The target was dihydrodipicolinate reductase from Rhodobacterales. The site lay across several of its β-strands and adjoining loops, where exposed phenylalanines and leucines sat beside a polar surface rich in arginine and aspartate. The binder was a 120-residue nanobody, numbered sequentially along its chain rather than by an antibody convention. All structures and binding outcomes described here were predicted computationally, and none was measured.

Target sequence: MSRLFKTLSLSAAVFGLLATSALAEGFQRVEDEANFVKLVKDRDLKRFGIRLQVSDSGQIVGRAFGQDVTGKWDWQNGFFCRDLYLSGKALDPDNCQLVEVRGNTVRFTSDMGRGDSAALRIE

Starting nanobody: EVQLVESGGGLVKPGGSLRLSCAASGFTFSDYAMAWFRQAPGKEREFVSAIYPDGSTYYADSVKGRFTISRDNAKNSLYLQMNSLRAEDTAVYYCAAFDPFKIDSDNDYWGQGTLVTVSS

Co-folded model of the target and the binder:
């Protein structure tokens, strides 16, 4: 009797908290390179002041706050690893990023998910 | 607390001029790149101009030759001189600050905007 009662109480409370948290974010990790390419190939990744294109050939091109962005990327152990250049100046080189998606939004989190994040619309 | 406060918007006739200002506080102003964006009714917010800590400046093609961005690090202030104004320049103008070494993070700051109306 007490074990069944404890299970029902824990299930209800834990279910409510977990469901609320999971539904509120809705982001899912992109672990596979082929799935990442399908999301971004031939499309713009955008946020205010930034427009990027990520090619299946390992190139990044775009604009950020009036300057040209160039870069290279590869997929390593489930992470998007990239070098970015702003008007030819390197930005945070060789950073590997956690990739997540929610609908038409892709989120990149630096330092394999431990750093800063940026969310971009896929258009 | 970071604050960016725009001023200098108003109503002006085509061909006229306005000077926008942005007063900044709560961060080391001279270390940040500063920018102006604008948003016309029913349109996405678009880039207008930026000025970087090294003094370099960038302009959208639609405003080159008409607008001049400048900064005064001693006053923590950003400026936009707008000349030869046209009806298509009508928008809310936003001041923005961003770390030029972290363009792929959501660490940018924005003001509340100032309205510029260019009308006959």
């Amino acid at each position: 009797m007490s074990r069944l009662f404890k299970t029902l109480s824990l299930s209800a409370a834990v279910f409510g908290l977990l469901a609320t948290s999971a539904l509120a974010e809705g982001f899912q990790r992109v672990e596979d390179e082929a799935n990442f390419v399908k999301l971004v190939k031939d499309r713009d990744l955008k946020r205010f002041g930034i427009r990027l294109q990520v090619s299946d050939s390992g190139q990044i091109v775009g604009r950020a706050f009036g300057q040209d962005v160039t870069g290279k990327w590869d997929w390593q152990n489930g992470f998007f690893c990239r070098d970015l250049y702003l008007s030819g100046k390197a930005l945070d080189p060789d950073n590997c990023q956690l990739v997540e998606v929610r609908g038409n939004t892709v989120r990149f989190t630096s330092d394999m998910g431990r750093g800063d994040s940026a969310a971009l619309r896929i258009e | 607390e970071v604050q960016l406060v725009e001023s200098g918007g108003g109503l002006v006739k085509p061909g006229g001029s306005l000077r926008l200002s942005c007063a900044a506080s709560g961060f080391t102003f001279s270390d940040y790149a500063m920018a102006w964006f604008r948003q016309a009714p029913g349109k996405e917010r678009e880039f207008v101009s930026a000025i970087y800590p090294d003094g370099s400046t960038y302009y959208a093609d639609s405003v080159k030759g008409r607008f001049t961005i400048s900064r005064d690090n001693a006053k923590n202030s950003l400026y936009l001189q707008m000349n030869s104004l046209r009806a298509e320049d009508t928008a809310v103008y936003y001041c923005a600050a961003f770390d030029p070494f972290k363009i792929d993070s959501d660490n940018d700051y924005w003001g509340q905007g100032t309205l510029v109306t260019v009308s006959s």

In the starting complex, binder framework residues F37, R45, F47 and W110 covered the target loops bearing F48 and F65. CDR2 met target F65, G66 and Q67, while CDR3 reached across to target R47, R82 and the strand from D116 to A119. Each step made substitutions in the template, meaning the best binder design up to that point.

## Step 1: P100M+S105P+D106E

P100M+S105P+D106E was predicted to be a strongly affinity-reducing change. In the template's CDR3, P100 grazed target L86 and L91, S105 rested against target D116, and D106 linked target R47 with the strand at S117. The variant could not be placed reliably on the target, so its contacts offered no way to apportion the loss. The starting design remained the template.

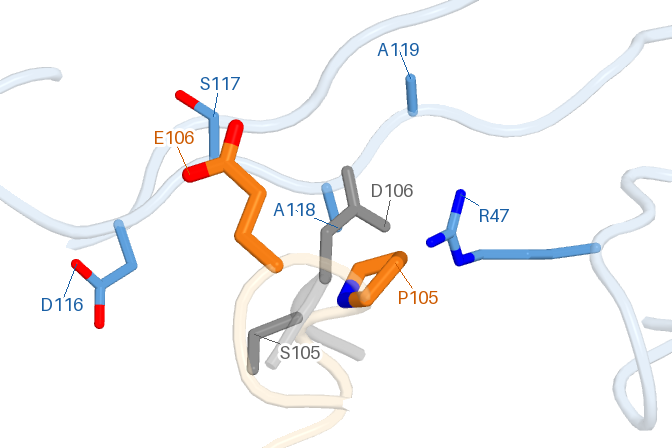
S105P and D106E are shown with target R47 and D116 to A119, with old side chains in gray, new ones in orange and target residues in blue. Dashes in these pictures mark polar contacts in a single prediction; only those that persist from model to model count as bonds in the text.

## Step 2: Y58D+K102R+D106E

With Y58D+K102R+D106E, the binder was expected to rank far below the template. Binder Y58 had lain against target G66 and Q67, and binder K102 had formed a salt bridge with target D116. No dependable arrangement of the new complex emerged, and no single substitution could be blamed.

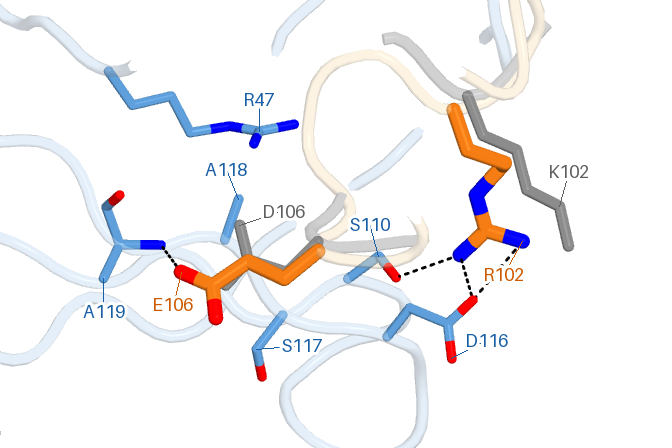
D106E and K102R are shown with target R47, S110 and D116 to A119.

## Step 3: D108N

Built from the template, the D108N variant was modelled as neither a stronger nor a weaker binder. Replacing this CDR3 acid with an amide reduced its salt bridge with target R47 to a marginal contact. The bridge appeared dispensable, perhaps because binder D106 also paired with that arginine. The substitution was not kept.

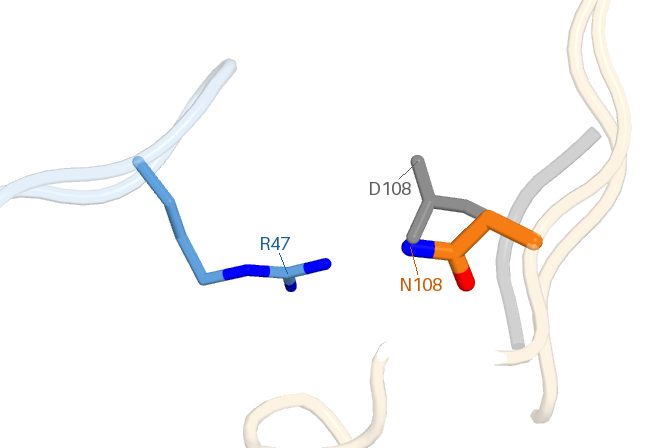
D108N is shown with target R47.

## Step 4: D106E

The computed outcome of D106E alone was no real change in binding, and the template stayed as it was. The longer acid lost the salt bridge with target R47 and gained a backbone-mediated hydrogen bond with target K6. It retained its hydrogen bonds to the backbone of target S117 and A119 and its contact with A118, suggesting that strand pairing mattered more than the bridge. D106E by itself was thus unlikely to explain steps 1 and 2.

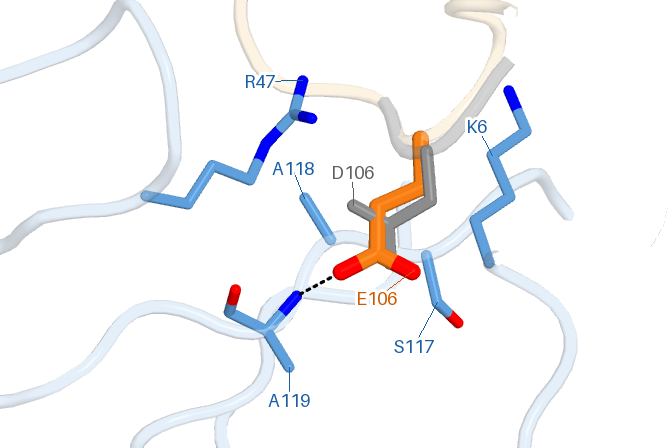
D106E is shown with target K6, R47 and S117 to A119.

## Step 5: S105Y+D108E

Set against the template, S105Y+D108E was predicted to bind tighter, and it became the new template. Where serine had met only target D116, Y105 lay across target S110, D116 and S117 and hydrogen-bonded to R82, D92 and Q97. A ring tipped with a hydroxyl plausibly suited this broad polar surface. Binder E108 kept the salt bridge with target R47 and also reached F65, so either substitution could have contributed.

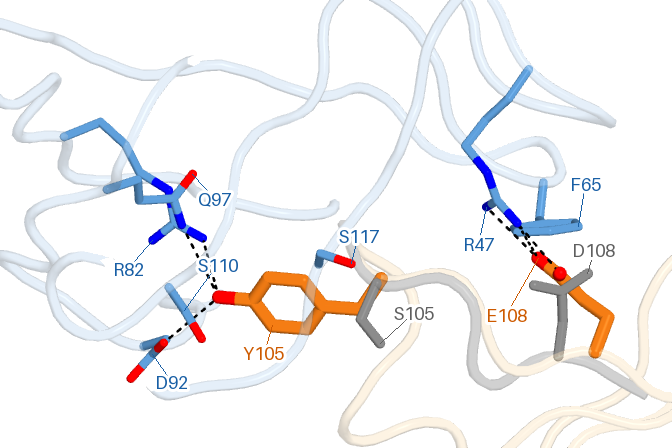
S105Y and D108E are shown with target R47, F65, R82, D92, Q97, S110 and S117.

## Step 6: Y58S

Carrying Y58S, the binder was expected to attach less firmly. The small CDR2 serine still touched target G66 and found a hydrogen bond to the backbone of F65, but the tyrosine's packing and hydrogen bond with target Q67 were gone. Binder D106 also lost its bond to target A119. The new interactions apparently did not compensate.

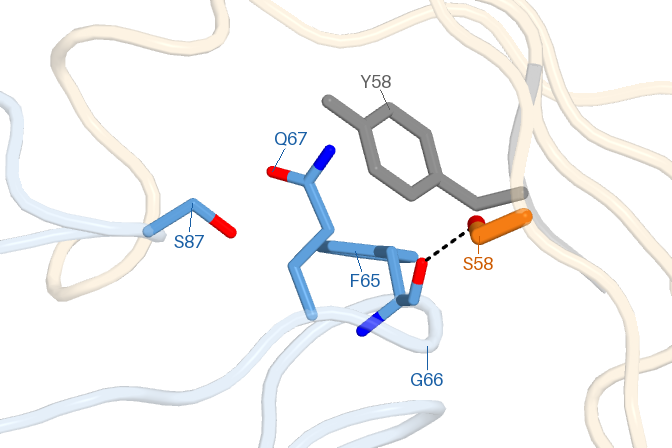
Y58S is shown with target F65, G66, Q67 and S87.

## Step 7: Y105P

Y105P was computed to reduce affinity sharply. The variant had no reliable position on the target. Proline removed the ring and hydroxyl that had engaged the surface around target R82 and D92, and its constrained backbone may also have disturbed the strand pairing of neighbouring binder D106.

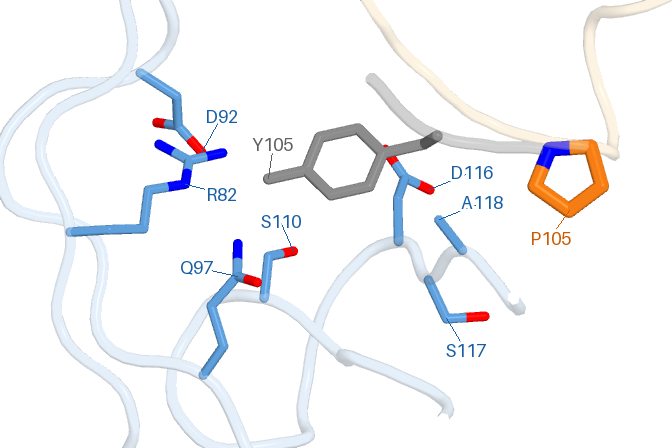
Y105P is shown with the variant laid onto the earlier design's pose, near target R82, D92, Q97 and D116.

## Step 8: Y105Q+E108D

With Y105Q+E108D, the binder ranked below the template in predicted binding. Q105 touched target D116 and made a backbone-mediated hydrogen bond with R47, but reproduced none of the tyrosine's hydrogen bonds. Binder D108 held target R47 without reaching F65, and binder K102 lost its bridge to target D116. Both substitutions of step 5 were replaced together, leaving their shares unresolved.

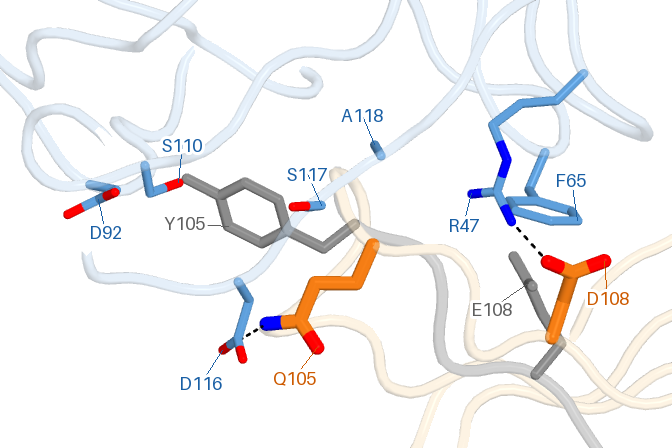
Y105Q and E108D are shown with target R47, F65, D92, S110 and D116.

## Step 9: I103L+Y105P+D106E

The I103L+Y105P+D106E variant was modelled as a weaker binder than its template. L103 kept contact with target F65 and exchanged L86 for A64 and L91, while P105 sat against target R47 and A118. E106 lost the strand pairing and, along with binder D104, lay near the like charge of target D116. The salt bridge from binder D104 to target R82 also broke. The contacts did not explain why the loss was milder than with Y105P alone.

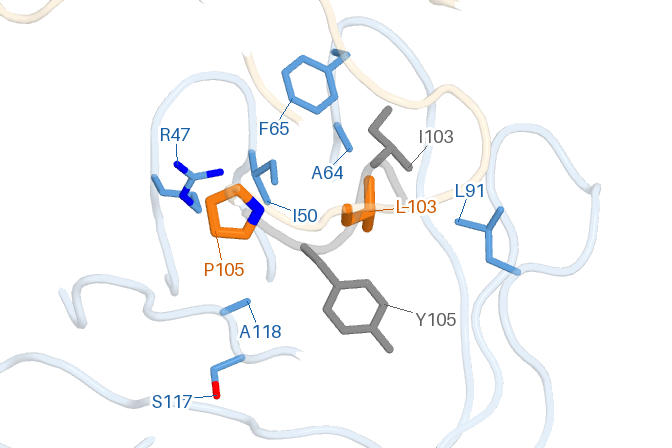
Y105P and I103L are shown with the old binder laid onto the new pose, near target R47, A64, F65, L91 and A118.

## Step 10: D54R+Y105R

The predicted outcome of D54R+Y105R was a loss of binding. In CDR2, R54 put a positive charge near target K89, which the aspartate had only brushed. R105 formed a salt bridge with target D92 but gave up the hydrogen bonds to R82 and Q97. Charge repulsion, removal of the tyrosine or both could have been responsible.

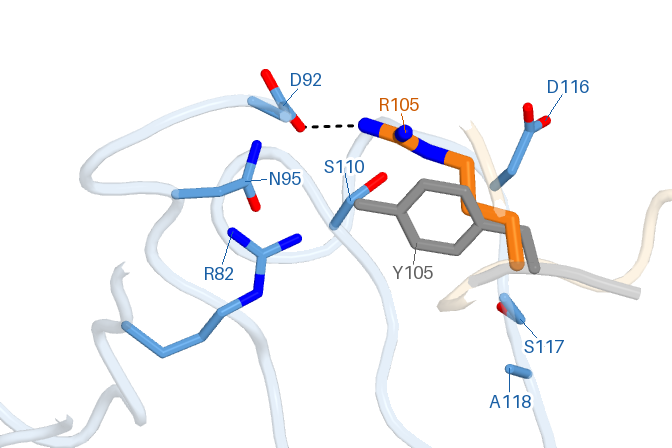
Y105R is shown with target R82, D92, N95, S110 and D116.

## Step 11: A33L+Y58S+K102R

Compared with the template, A33L+Y58S+K102R was computed to bind tighter, and all three substitutions were carried forward. In CDR1, L33 reached target F65, whereas alanine had made no lasting contact. R102 bridged to target D92 as well as D116, and binder F101 gained a main-chain hydrogen bond with target D92. S58 made the same contacts as in step 6. Because Y58S had been unfavourable alone, the gain probably came from A33L, K102R or the combination.

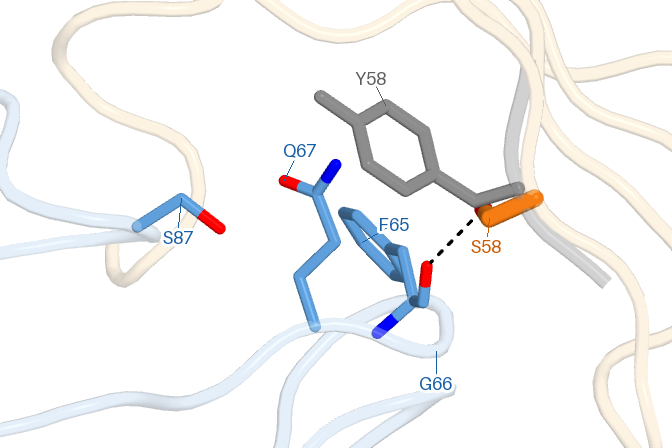
Y58S is shown beside target F65, G66, Q67 and S87.

## Step 12: Y105D

Carrying Y105D, the binder was predicted to attach far less firmly. Aspartate merely skimmed target R47 and S117, and the tyrosine's network disappeared, as did the links from binder F101 and R102 to target D92. The short acid probably could not span this surface and may have been repelled by target D92 and D116.

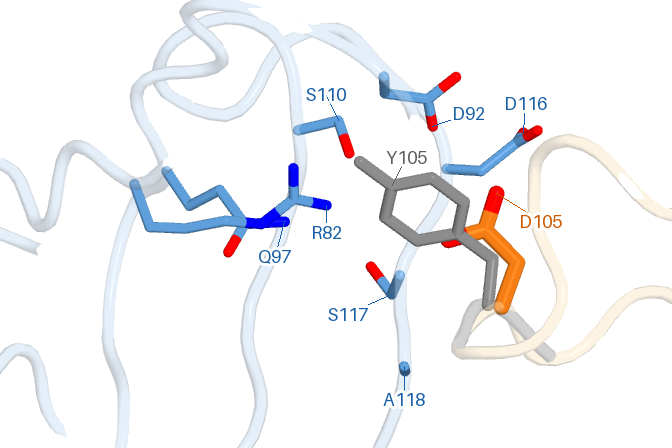
Y105D is shown with target R82, D92, Q97, S110 and D116.

## Step 13: F98D+Y109A

F98D+Y109A was modelled as a severely affinity-reducing change. No trustworthy complex was obtained. Binder F98 had rested against target F65, whereas binder Y109 had no persistent contact with the target. Placing a charge in the hydrophobic cluster was a likely cause, although Y109 might have supported the shape of CDR3.

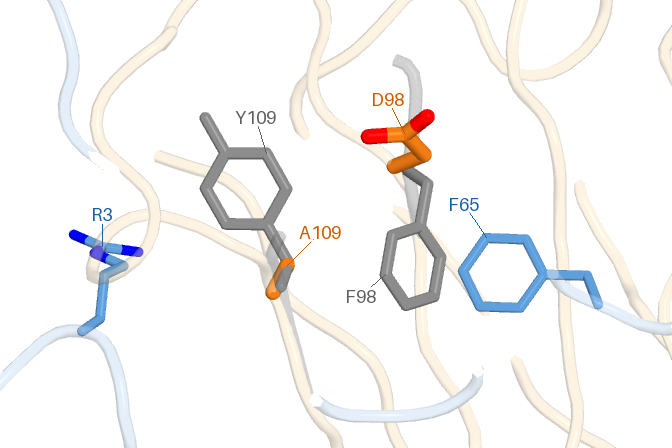
F98D and Y109A are shown with the variant laid onto the earlier design's pose, near target R3 and F65.

## Step 14: I103V+Y105E

With I103V+Y105E, the binder was expected to rank well below the template. Its placement was too uncertain for new contacts to be read. Valine shortened a side chain that had touched target F65, L86 and L91, and glutamate again put an acid at binder position 105. The large loss resembled that of Y105D, but a contribution from I103V could not be excluded.

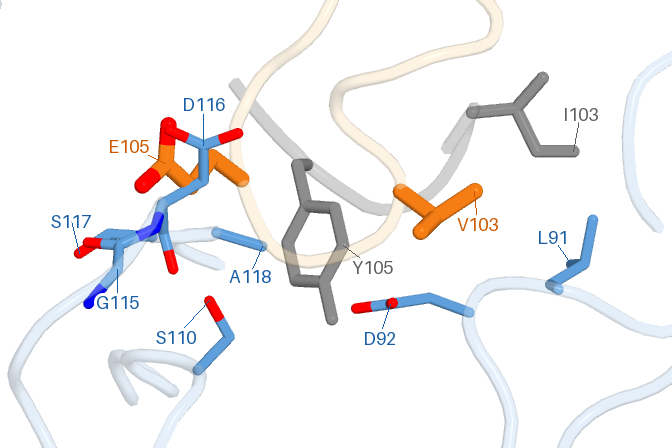
Y105E and I103V are shown with the variant laid onto the earlier design's pose, near target L91, D92, S110 and D116.

## Step 15: P100Y

Built from the template, the P100Y variant was predicted to be the stronger binder and replaced it. Proline had scarcely reached target L91, whereas Y100 lay against target K89, whose long side chain offered a plausible partner for an aromatic ring. Binder F47, Y52 and D104 gained contacts with target G66, F65 and L91, respectively. Binder D54 lost its bridge to target K89, and binder F101 and R102 released target D92, so those links appeared inessential.

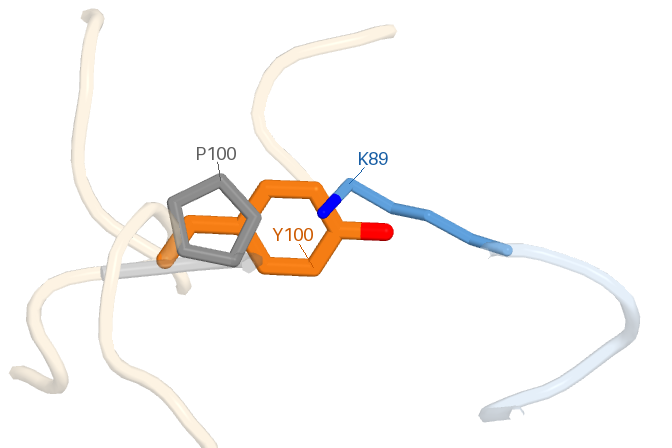
P100Y is shown with target K89.

## Step 16: L33A+D106Y

The computed outcome of L33A+D106Y was a large loss of binding. A33 no longer reached target F65. Y106 leaned on target D116 but lost the salt bridge with R47 and the hydrogen bonds to S117 and A119, and the binder shifted on the target. Hydrophobic packing and strand pairing were disrupted together, so their effects could not be separated.

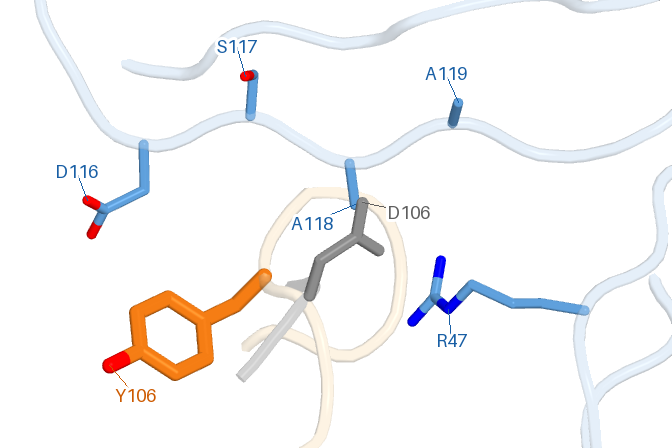
D106Y is shown with target R47 and D116 to A119.

## Step 17: I103L+Y105R

Relative to the template, I103L+Y105R was predicted to bind much more weakly. L103 stayed on target F65 but, like binder D104, lost contact with target L91. R105 paired with target D92 and hydrogen-bonded to S110, yet again lacked the bonds to R82 and Q97. As in step 10, a new salt bridge did not appear to offset what was lost, although neither substitution was tested alone.

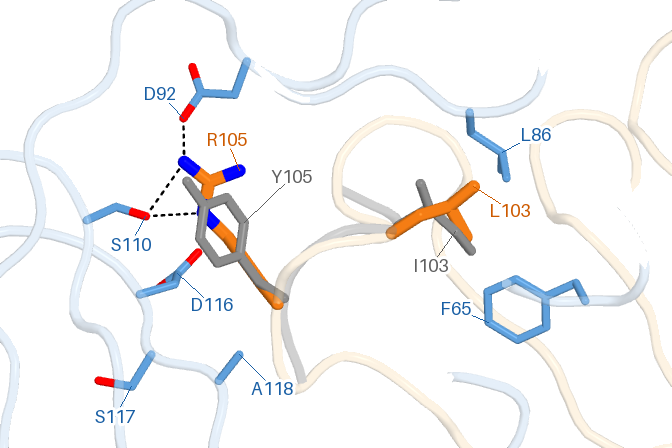
Y105R and I103L are shown with target F65, L86, D92, S110 and D116.

## Step 18: L33W+Y100H+R102S

Carrying L33W+Y100H+R102S, the binder was expected to hold the target far less firmly. W33 touched target L86 as well as F65, while H100 met target L91 instead of K89. S102 contacted target R47 and F65 but could not form the salt bridge with D116, and binder Y105 lost its hydrogen bond to target D92. Added bulk, lost packing and lost charge were all possible causes.

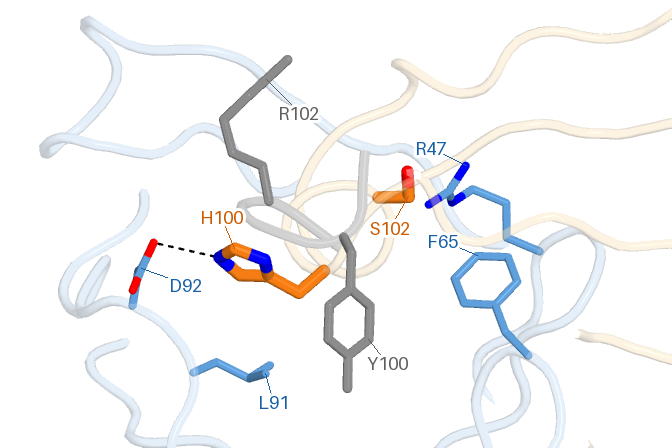
R102S and Y100H are shown with the old binder laid onto the new pose, near target R47, F65, L91 and D92.

## The resulting design and the target's preferences

The best design was the template established in step 15. It carried A33L+Y58S+P100Y+K102R+S105Y+D108E and was predicted to bind far better than the starting nanobody, through a confidently modelled interface.

Final nanobody: EVQLVESGGGLVKPGGSLRLSCAASGFTFSDYLMAWFRQAPGKEREFVSAIYPDGSTSYADSVKGRFTISRDNAKNSLYLQMNSLRAEDTAVYYCAAFDYFRIDYDNEYWGQGTLVTVSS

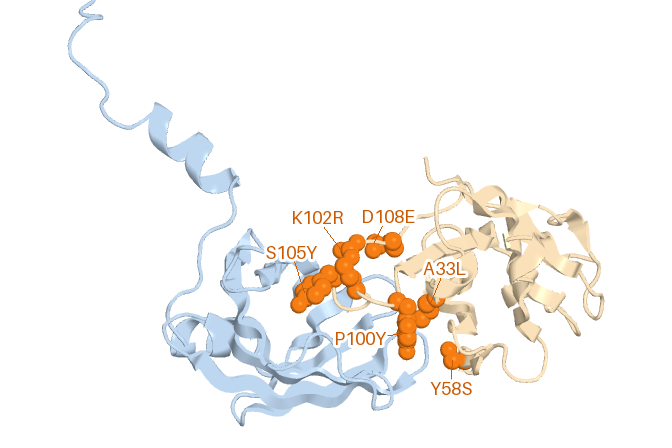
The whole final complex is shown with the target in pale blue, the binder in pale orange and the side chains that differ from the start as orange spheres.

The predictions favoured a binder that enclosed the target's exposed phenylalanines with hydrophobic side chains. Binder F37, R45 and W110 covered target F48, although they were never varied, and binder L33, F47, F98 and I103 surrounded target F65. A tyrosine at binder position 100, lying against target K89, was favoured on its own. Serine at binder position 58 was accepted only alongside other substitutions, and tyrosine was preferred in the direct comparison.

On the polar side, the predictions most clearly favoured tyrosine at binder position 105, with its ring against the target strands and hydrogen bonds to target R82, D92 and Q97. Around it, the best design offered complementary charges: binder R102 for target D116, binder D104 for target R82, and binder D106 and E108 for target R47. Either bridge to R47 could be spared in the starting design, and position 106 accepted aspartate or glutamate while its backbone pairing with target S117 survived.

The predictions argued most directly against proline or aspartate at binder position 105, and every other variant that removed this tyrosine also fell behind. On the weaker evidence of combined substitutions, they also discouraged an acid at binder position 98, a positive charge at 54, a bulky ring at 106 and removal of the positive charge at 102.